# Mutating a nanobody against a nucleotide pyrophosphohydrolase

The target is a nucleotide pyrophosphohydrolase from Candidatus Thermoplasmatota, possibly one domain of it.

Target sequence: MRISEAQRLIREMYFQRDRARGLLGTYLWFIEEVGELAEAMREGEGMEEEFADVLAWLLSLANLVGVDVEGAFLSKYYDKAPGRS

Starting nanobody, numbered sequentially along the chain: QVQLVESGGGLVQPGGSLRLSCAASGFTVSKYVMAWFRQAPGKEREGVSWLGGRVGVTTYVDSVKDRFTISRHNANNTVYLQMNMLKPEDTAIYYCAATTRSFGYDEEEFYDYWGQGTQVTVSS

Predicted starting complex, target first:
């Protein structure tokens, strides 16, 4: 699955709720999840789920502000990636 | 072995205040998203307030914003809902609930643990 496809999936599932919550509220819950990831890393347990949830919140934030994450990532890091054309 | 026990409900006049308590056993409240839901007669259960486990982010449904405050006290493993300026529309059974899922915290179906509820009645 491409990052853009994941971002579209998250938009389809959550955009209306994220909009109703607002950008600040969505950002705060993203920070909450980063804290959950940090704990999972300290405990050595549950990291896979927390990485997925952190990514999901990041994509939700990107949808709220109109950023294409895959496009932004490639624009910044493309010269280090395989498959240039 | 996991239990959530709500208390502090009752009958109160409009404009009054109540503080609900949710005593948790079998898990640590600071490792969970803790939430209050409510169900008014003839209505579907709805989320009221949510508290993140790590950072402690709080969110409220618009109808209770600035009137209700969710908090926790880790030493006694208890979550509270301070309800001020109560209105007849706040009449409901209030449930304490817990989930490990911060993403989707507002989805009732993701909550694994529920209390039995405490009745709040706001009546003139």
């Amino acid at each position: 699955m491409r990052i853009s496809e994941a971002q579209r999936l998250i938009r389809e599932m959550y955009f209306q709720r994220d909009r109703a919550r607002g950008l600040l509220g969505t950002y705060l819950w993203f920070i909450e999840e980063v804290g959950e990831l940090a704990e999972a890393m300290r405990e050595g347990e549950g990291m896979e789920e927390e990485f997925a949830d952190v990514l999901a919140w990041l994509l939700s934030l990107a949808n709220l502000v109109g950023v294409d994450v895959e496009g932004a990532f490639l624009s910044k890091y493309y010269d280090k990636a395989p498959g240039r054309s | 072995q996991v239990q959530l026990v709500e208390s502090g409900g009752g009958l109160v006049q409009p404009g009054g205040s109540l503080r609900l308590s949710c005593a948790a056993s079998g898990f640590t409240v600071s490792k969970y998203v803790m939430a209050w839901f409510r169900q008014a007669p003839g209505k579907e259960r709805e989320g009221v307030s949510w508290l993140g486990g790590r950072v402690g982010v709080t969110t409220y449904v618009d109808s209770v914003k600035d009137r209700f405050t969710i908090s926790r006290h880790n030493a006694n493993n208890t979550v509270y809902l301070q309800m001020n300026m109560l209105k007849p529309e706040d009449t409901a059974i209030y449930y304490c609930a817990a989930t490990t899922r911060s993403f989707g915290y507002d989805e009732e179906e993701f909550y694994d643990y529920w209390g039995q509820g405490t009745q709040v009645t706001v009546s003139s």

All structures and outcomes here are computed predictions, and real binding may differ.

## CDR3 and the surface around target Trp57

All told, the variant combining S102G, F103L and Y105G is predicted to bind far more weakly than the starting design, our baseline. In that design, binder Ser102 rests on target Trp29, Phe103 nestles among target Ile10, Tyr14, Asp53, Ala56 and Trp57, and Tyr105 lies against target Arg21, Trp29 and Trp57. The variant has no reliably modelled position on the target. Removing two rings and adding flexible glycines probably costs both packing and loop shape, though the mutations cannot be judged separately.

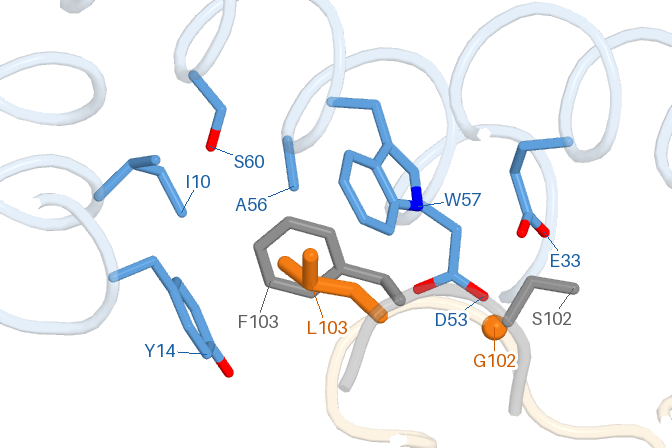
F103L and S102G near target Ile10, Tyr14, Ala56 and Trp57, with old side chains gray, new ones orange and target residues blue. Here and below, any dashes link polar atoms that lie close in one sampled model; some don't hold up in repeat predictions, and the text doesn't count them.

## CDR2 along target Trp29 and Glu32

The V57F variant, set against the baseline, is a weaker binder in the prediction. Binder Val57 touches target Leu28, Trp29 and Glu32, with a backbone hydrogen bond to Glu32. Phenylalanine keeps Leu28 and Trp29 but loses Glu32, and binder Val55 slips off target Ile31. Binder Thr59 gains some packing on Trp29, yet the ring seems too bulky for the loop to sit as before.

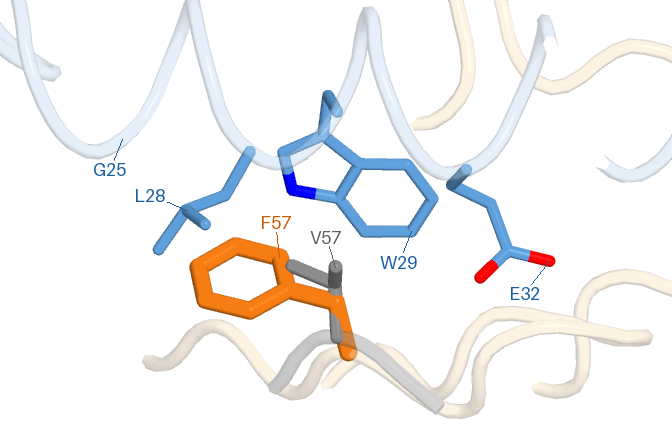
V57F beside target Leu28, Trp29 and Glu32.

Swap in L51H and the nanobody is expected to bind much like the baseline. Leucine and histidine both only graze target Trp29, so the change in polarity has little to act on at the interface. Leu51 stays.

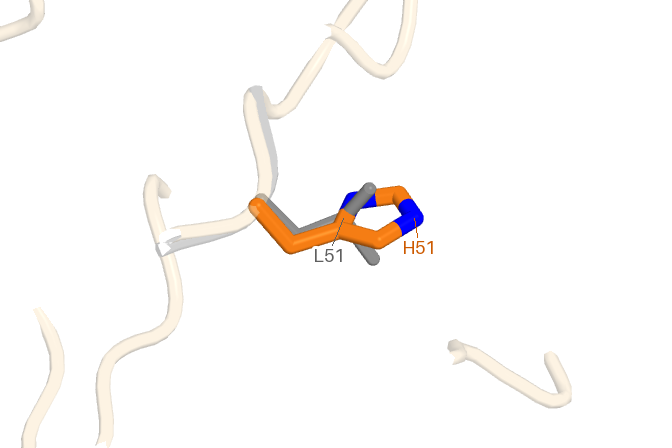
L51H, with no target residue near enough to be drawn.

## Charged contacts in CDR2 and CDR3

Taken together, G53R, R54L and D106E strengthen predicted binding, and this variant becomes the baseline. Previously, binder Arg54 formed a salt bridge with target Glu39 but also lay near the like charge of target Arg42. Now Arg53 pairs with both Glu36 and Glu39, while Leu54 keeps the packing on Gly35 and Glu36. Both positions retain their backbone hydrogen bonds to target Glu32.

In CDR3, the longer Glu106 preserves the aspartate's salt bridge to target Arg21 and also reaches Arg17. Binder Ser102 gains a hydrogen bond to Glu36, while Val55 loses touch with Ile31. Moving the positive charge to a better spot is a plausible explanation, but the gain belongs to the set as a whole.

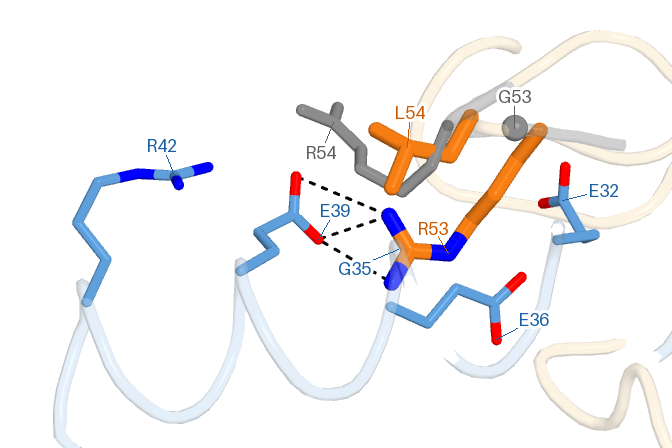
R54L and G53R beside target Glu32, Glu36, Glu39 and Arg42.

## Small residues around target Trp29 and Glu32

Compared with this baseline, the variant carrying V33A, G56D and S102T is modelled as a weaker binder. Shortening binder Val33 in CDR1 removes its packing on target Trp29. Asp56 makes no lasting contact, and its negative charge may be unwelcome near target Glu32, which the glycine only brushed. Thr102 keeps the serine's contacts and adds target Glu33. The lost Trp29 packing could be the cause, but no variant isolates it.

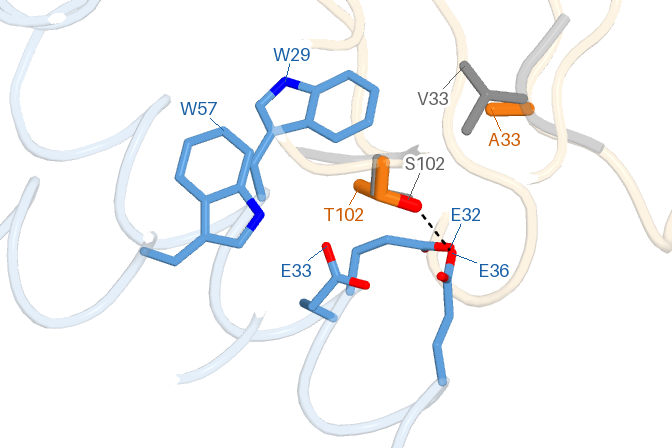
S102T and V33A near target Trp29, Glu33 and Glu36.

Introduce G52V and predicted binding falls sharply. Binder Gly52 sits just at the edge of contact with target Trp29 and Glu32, and with valine there the model finds no convincing complex. The gap is probably too tight for a branched, nonpolar side chain, particularly beside a carboxylate.

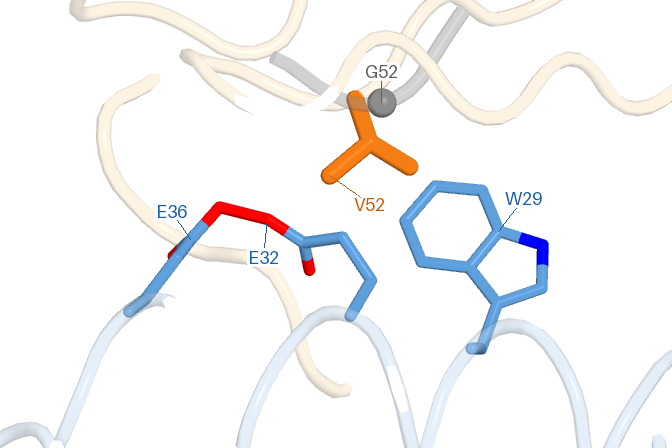
G52V next to target Trp29, Glu32 and Glu36.

## Position 53 and the target's glutamates

Overall, the R53L variant is expected to bind the target more weakly. Leucine keeps the backbone hydrogen bond to target Glu32 and lies against Glu32 and Glu36, and binder Val55 regains Ile31. The salt bridges to Glu36 and Glu39, however, are gone. This single mutation suggests that Arg53 contributes through its charge, which nonpolar packing does not replace on so acidic a surface.

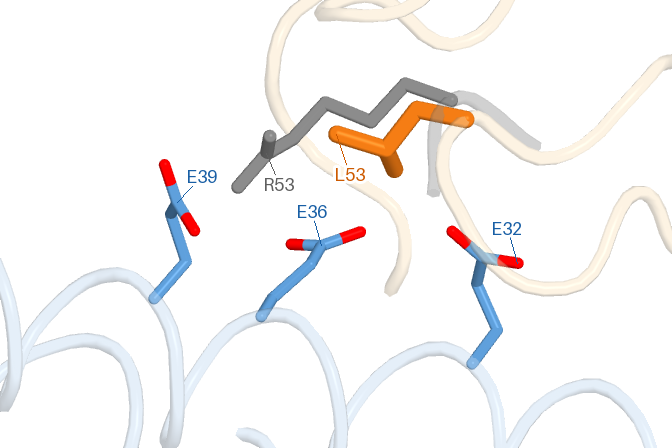
R53L facing target Glu32, Glu36 and Glu39.

## The glycines at positions 56 and 104

The G56K variant is about equivalent to the baseline in predicted binding, and it is not kept. Like the glycine, Lys56 scarcely meets target Glu32, and it forms no salt bridge. A complementary charge seems to help only where the side chain can reach a partner.

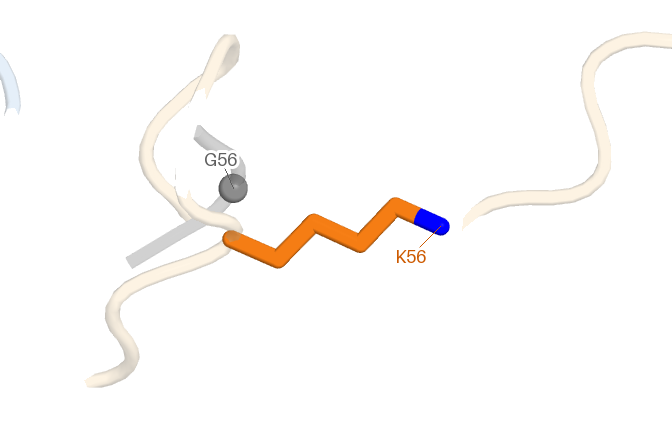
G56K, with no target residue close enough to show.

With G104P, the nanobody ends up a far weaker binder in the model. Proline presses on target Tyr14, which binder Gly104 hardly reached, and Val55 again touches Ile31. Next door, however, binder Phe103 loses its backbone hydrogen bond to target Glu33. Proline restricts backbone angles and has no amide hydrogen, so it probably disturbs a loop shape that glycine allows.

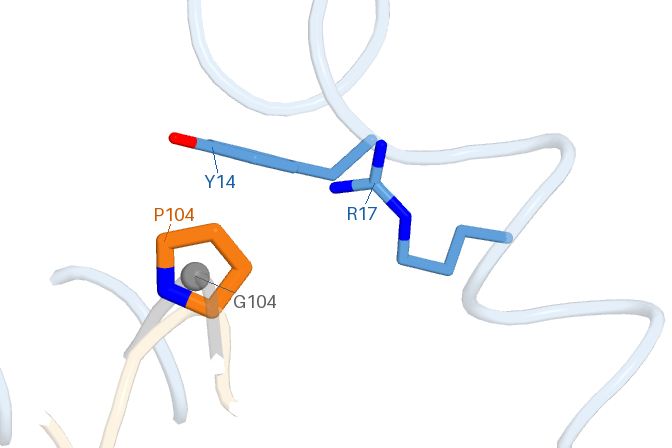
G104P beside target Tyr14 and Arg17.

## The pocket around binder Phe103

On its own, F103L is predicted to weaken binding. Leucine still touches target Tyr14 and Trp57 but gives up Ile10, Asp53, Ala56 and the backbone hydrogen bond to Glu33. Binder Ser102 switches its hydrogen bond from Glu36 to Glu33, and Leu54 picks up Glu39. Being hydrophobic is apparently not enough here: the pocket seems to need the reach and flat face of the ring.

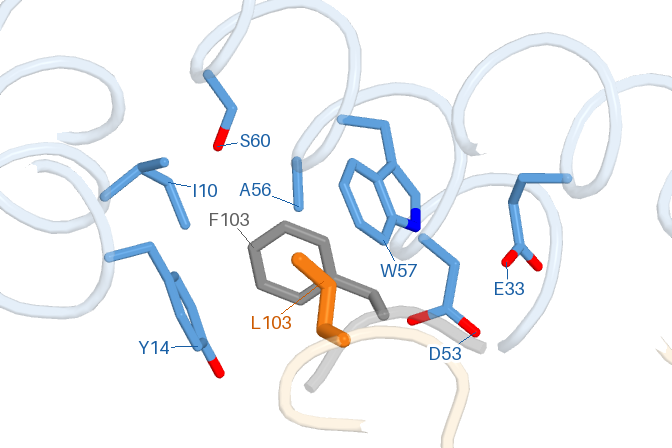
F103L among target Ile10, Tyr14, Asp53, Ala56 and Trp57.

Set against the baseline, the variant with R53G, F103I and Y105G is a much weaker binder by prediction. Gly53 forfeits the salt bridges to target Glu36 and Glu39. Ile103 reaches Tyr14, Ala56 and Trp57 but loses Ile10, Asp53 and the bond to Glu33, and Gly105 has no stable contact. Small gains at binder Val57 and Thr59 do not compensate. The result agrees with the single mutations at positions 53 and 103, although each mutation's share is unknown.

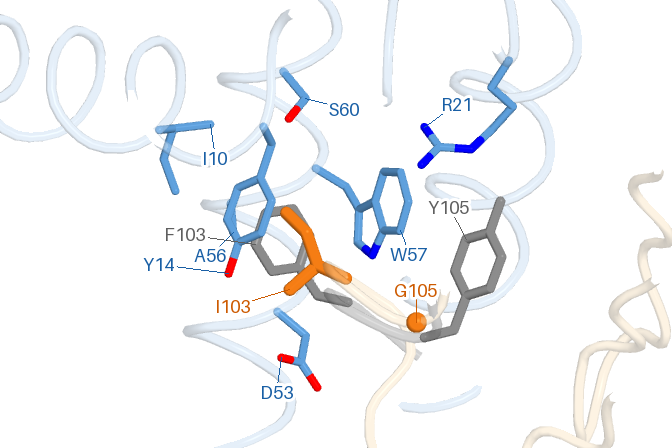
F103I and Y105G near target Tyr14, Arg21, Ala56 and Trp57.

## CDR2 against target Ile31 and Glu32

Make the V55I mutation and the nanobody is expected to bind more strongly, so Ile55 enters the baseline. Binder Val55 lies on target Glu32 and hydrogen bonds to it through the backbone. Isoleucine does the same and also reaches target Ile31. Its extra carbon likely closes a small hydrophobic gap while preserving valine's branched shape.

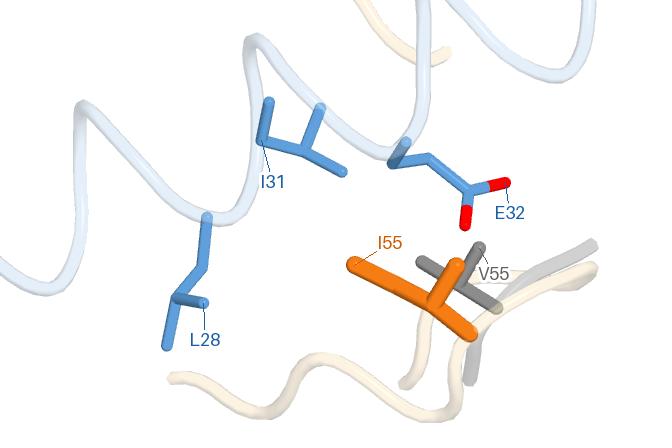
V55I near target Leu28, Ile31 and Glu32.

All told, the G52S variant binds more strongly in the prediction and is also carried forward. Where glycine made only glancing contact, Ser52 settles against target Trp29 and Glu32 and hydrogen bonds to Glu32, although binder Val57 loses its packing on that glutamate. The contrast with G52V suggests a space that accepts a small side chain and rewards a hydroxyl able to pair with the carboxylate.

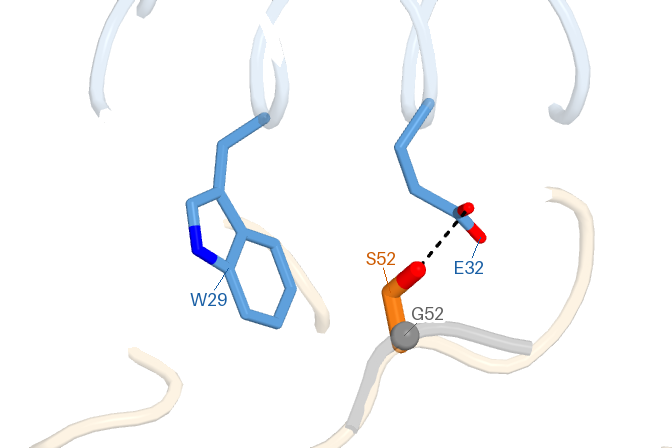
G52S beside target Trp29 and Glu32.

## Around target Trp29 and Arg21

The variant combining G56H, V57Y and T59L is predicted to be a far weaker binder than the updated baseline. His56 finds no steady partner, and Tyr57 adds target Gly25 to the valine's contacts with Leu28 and Trp29. Leu59 still meets Trp29 but cannot make the threonine's hydrogen bond. Elsewhere, binder Tyr105 gains a hydrogen bond to Trp29, while Phe103 loses Ile10. As with V57F, a ring at position 57 may shift the nanobody, though the other mutations could matter as much.

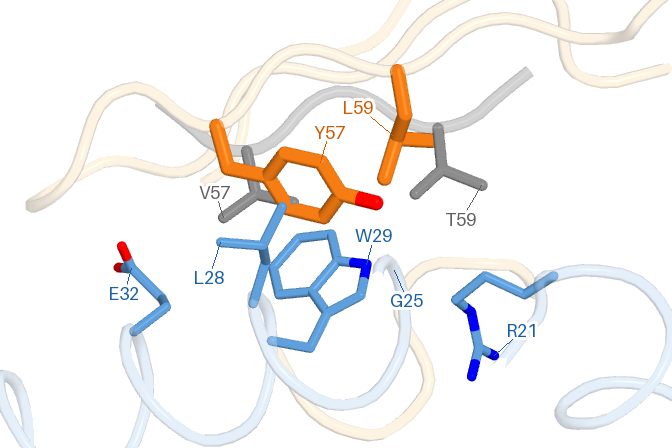
V57Y and T59L near target Gly25, Leu28 and Trp29.

Swap in T59W, Y105F and E106Y, and modelled binding drops steeply. Trp59 trades the hydrogen bond to target Trp29 for packing on Ala20 and Arg21. Phe105 keeps the tyrosine's packing but lacks the hydroxyl that bonded to Arg21. Tyr106 still rests on Arg17 but has no charge for a salt bridge to Arg21. Exchanging polar partners for aromatic bulk seems a poor trade overall, though no single loss can be blamed.

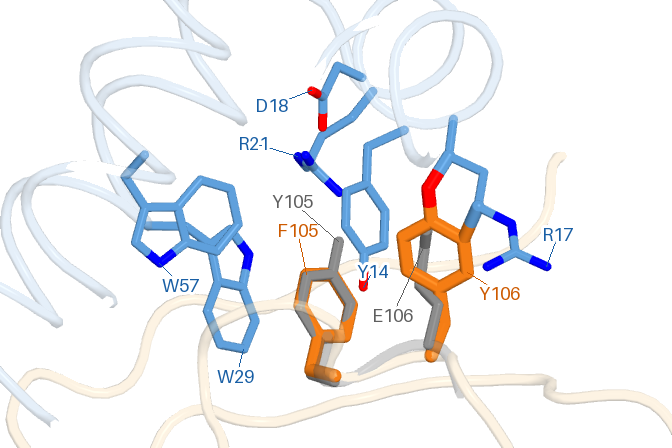
Y105F and E106Y near target Arg17, Arg21, Trp29 and Trp57.

## Side-chain size at position 55

The I55V variant is expected to bind more weakly than the baseline. Valine keeps its packing and backbone hydrogen bond with target Glu32 but falls short of Ile31. This reversal supports the idea that reaching Ile31 is what makes isoleucine useful, now with Ser52 present too.

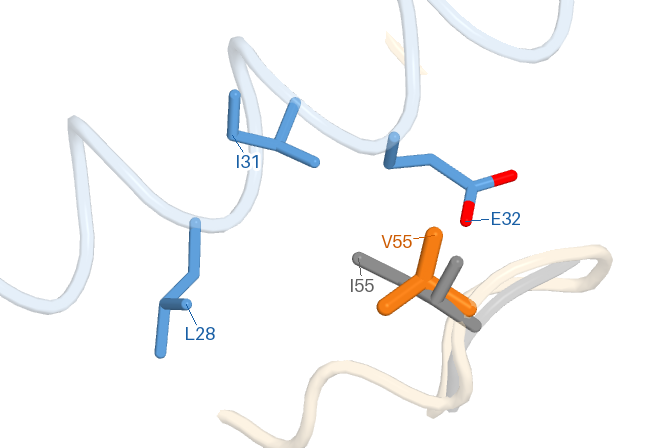
I55V near target Leu28, Ile31 and Glu32.

Next to the baseline, the I55Y variant is a roughly equal binder in the model. Tyrosine preserves the contacts with target Ile31 and Glu32 and extends to Gly35. The position appears to have room for a ring, with no evident benefit once Ile31 is reached. Ile55 stays.

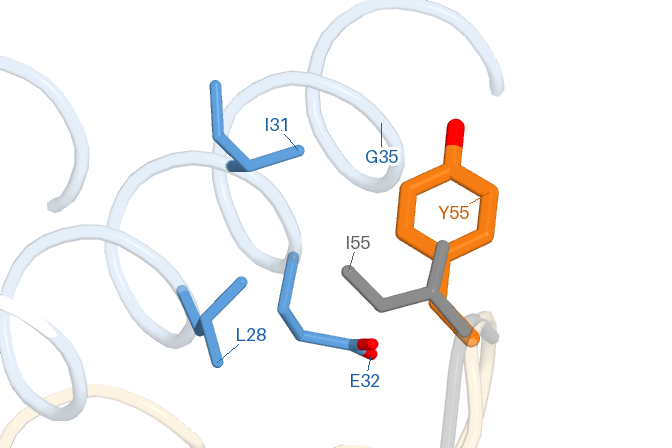
I55Y alongside target Ile31, Glu32 and Gly35.

## Position 105 between target Arg21 and Trp29

With Y105M, predicted binding stays about level with the baseline, and tyrosine is retained. Methionine still lies against target Arg21 and Trp29 but loses Trp57 and the hydrogen bond to Arg21, while binder Trp50 gains contact with Trp29. A long nonpolar side chain appears sufficient here, so the missing hydroxyl alone is unlikely to explain the drop in the variant containing Y105F.

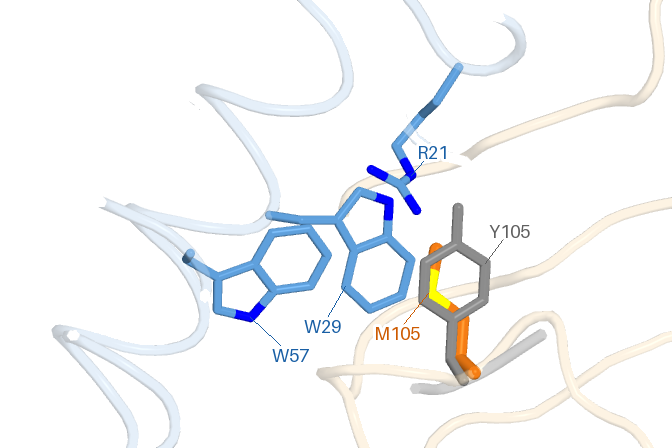
Y105M among target Arg21, Trp29 and Trp57.

## What this target wants from a binder

The best design carries G52S, G53R, R54L, V55I and D106E. It has a confidently modelled interface and is predicted to bind far more strongly than the starting nanobody.

Final sequence: QVQLVESGGGLVQPGGSLRLSCAASGFTVSKYVMAWFRQAPGKEREGVSWLSRLIGVTTYVDSVKDRFTISRHNANNTVYLQMNMLKPEDTAIYYCAATTRSFGYEEEEFYDYWGQGTQVTVSS

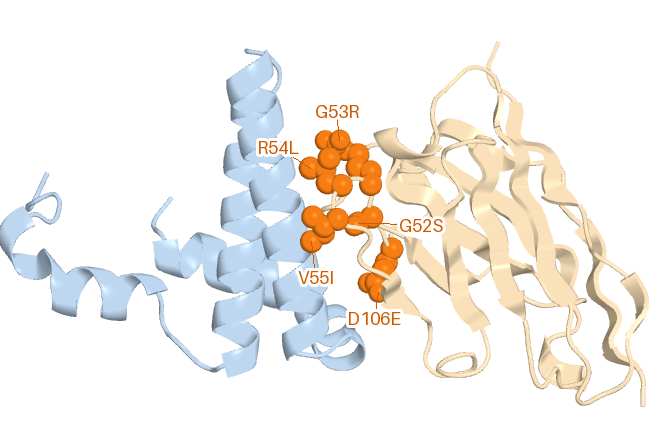
The whole final complex, with the target pale blue, the binder pale orange and side chains that differ from the start as orange spheres.

In CDR2, the predictions favor a backbone held against target Glu32, with a small hydrogen-bonding serine at position 52 and an arginine at 53 facing Glu36 and Glu39. Position 55 needs enough length to reach target Ile31, as isoleucine and tyrosine have. Compact Val57 suits Leu28 and Trp29, and binder Val33 and Thr59 also meet Trp29, although neither is tested alone.

In CDR3, they favor Phe103 in the pocket formed by target Ile10, Tyr14, Ala56 and Trp57, followed by a flexible Gly104. Tyrosine or methionine at 105 covers Arg21 and Trp29. Binder Glu106 and Glu107 pair with target Arg21 and Arg17, though their individual value is unresolved.

The predictions argue against valine at 52, losing the charge at 53, a ring at 57, a smaller aliphatic residue at 103 and proline at 104. His51 and Lys56 barely reach the target and offer no predicted gain. Extra contacts are no guarantee either: the favored side chains fit the space and match the local charge while leaving the loops' backbone hydrogen bonds to the target intact.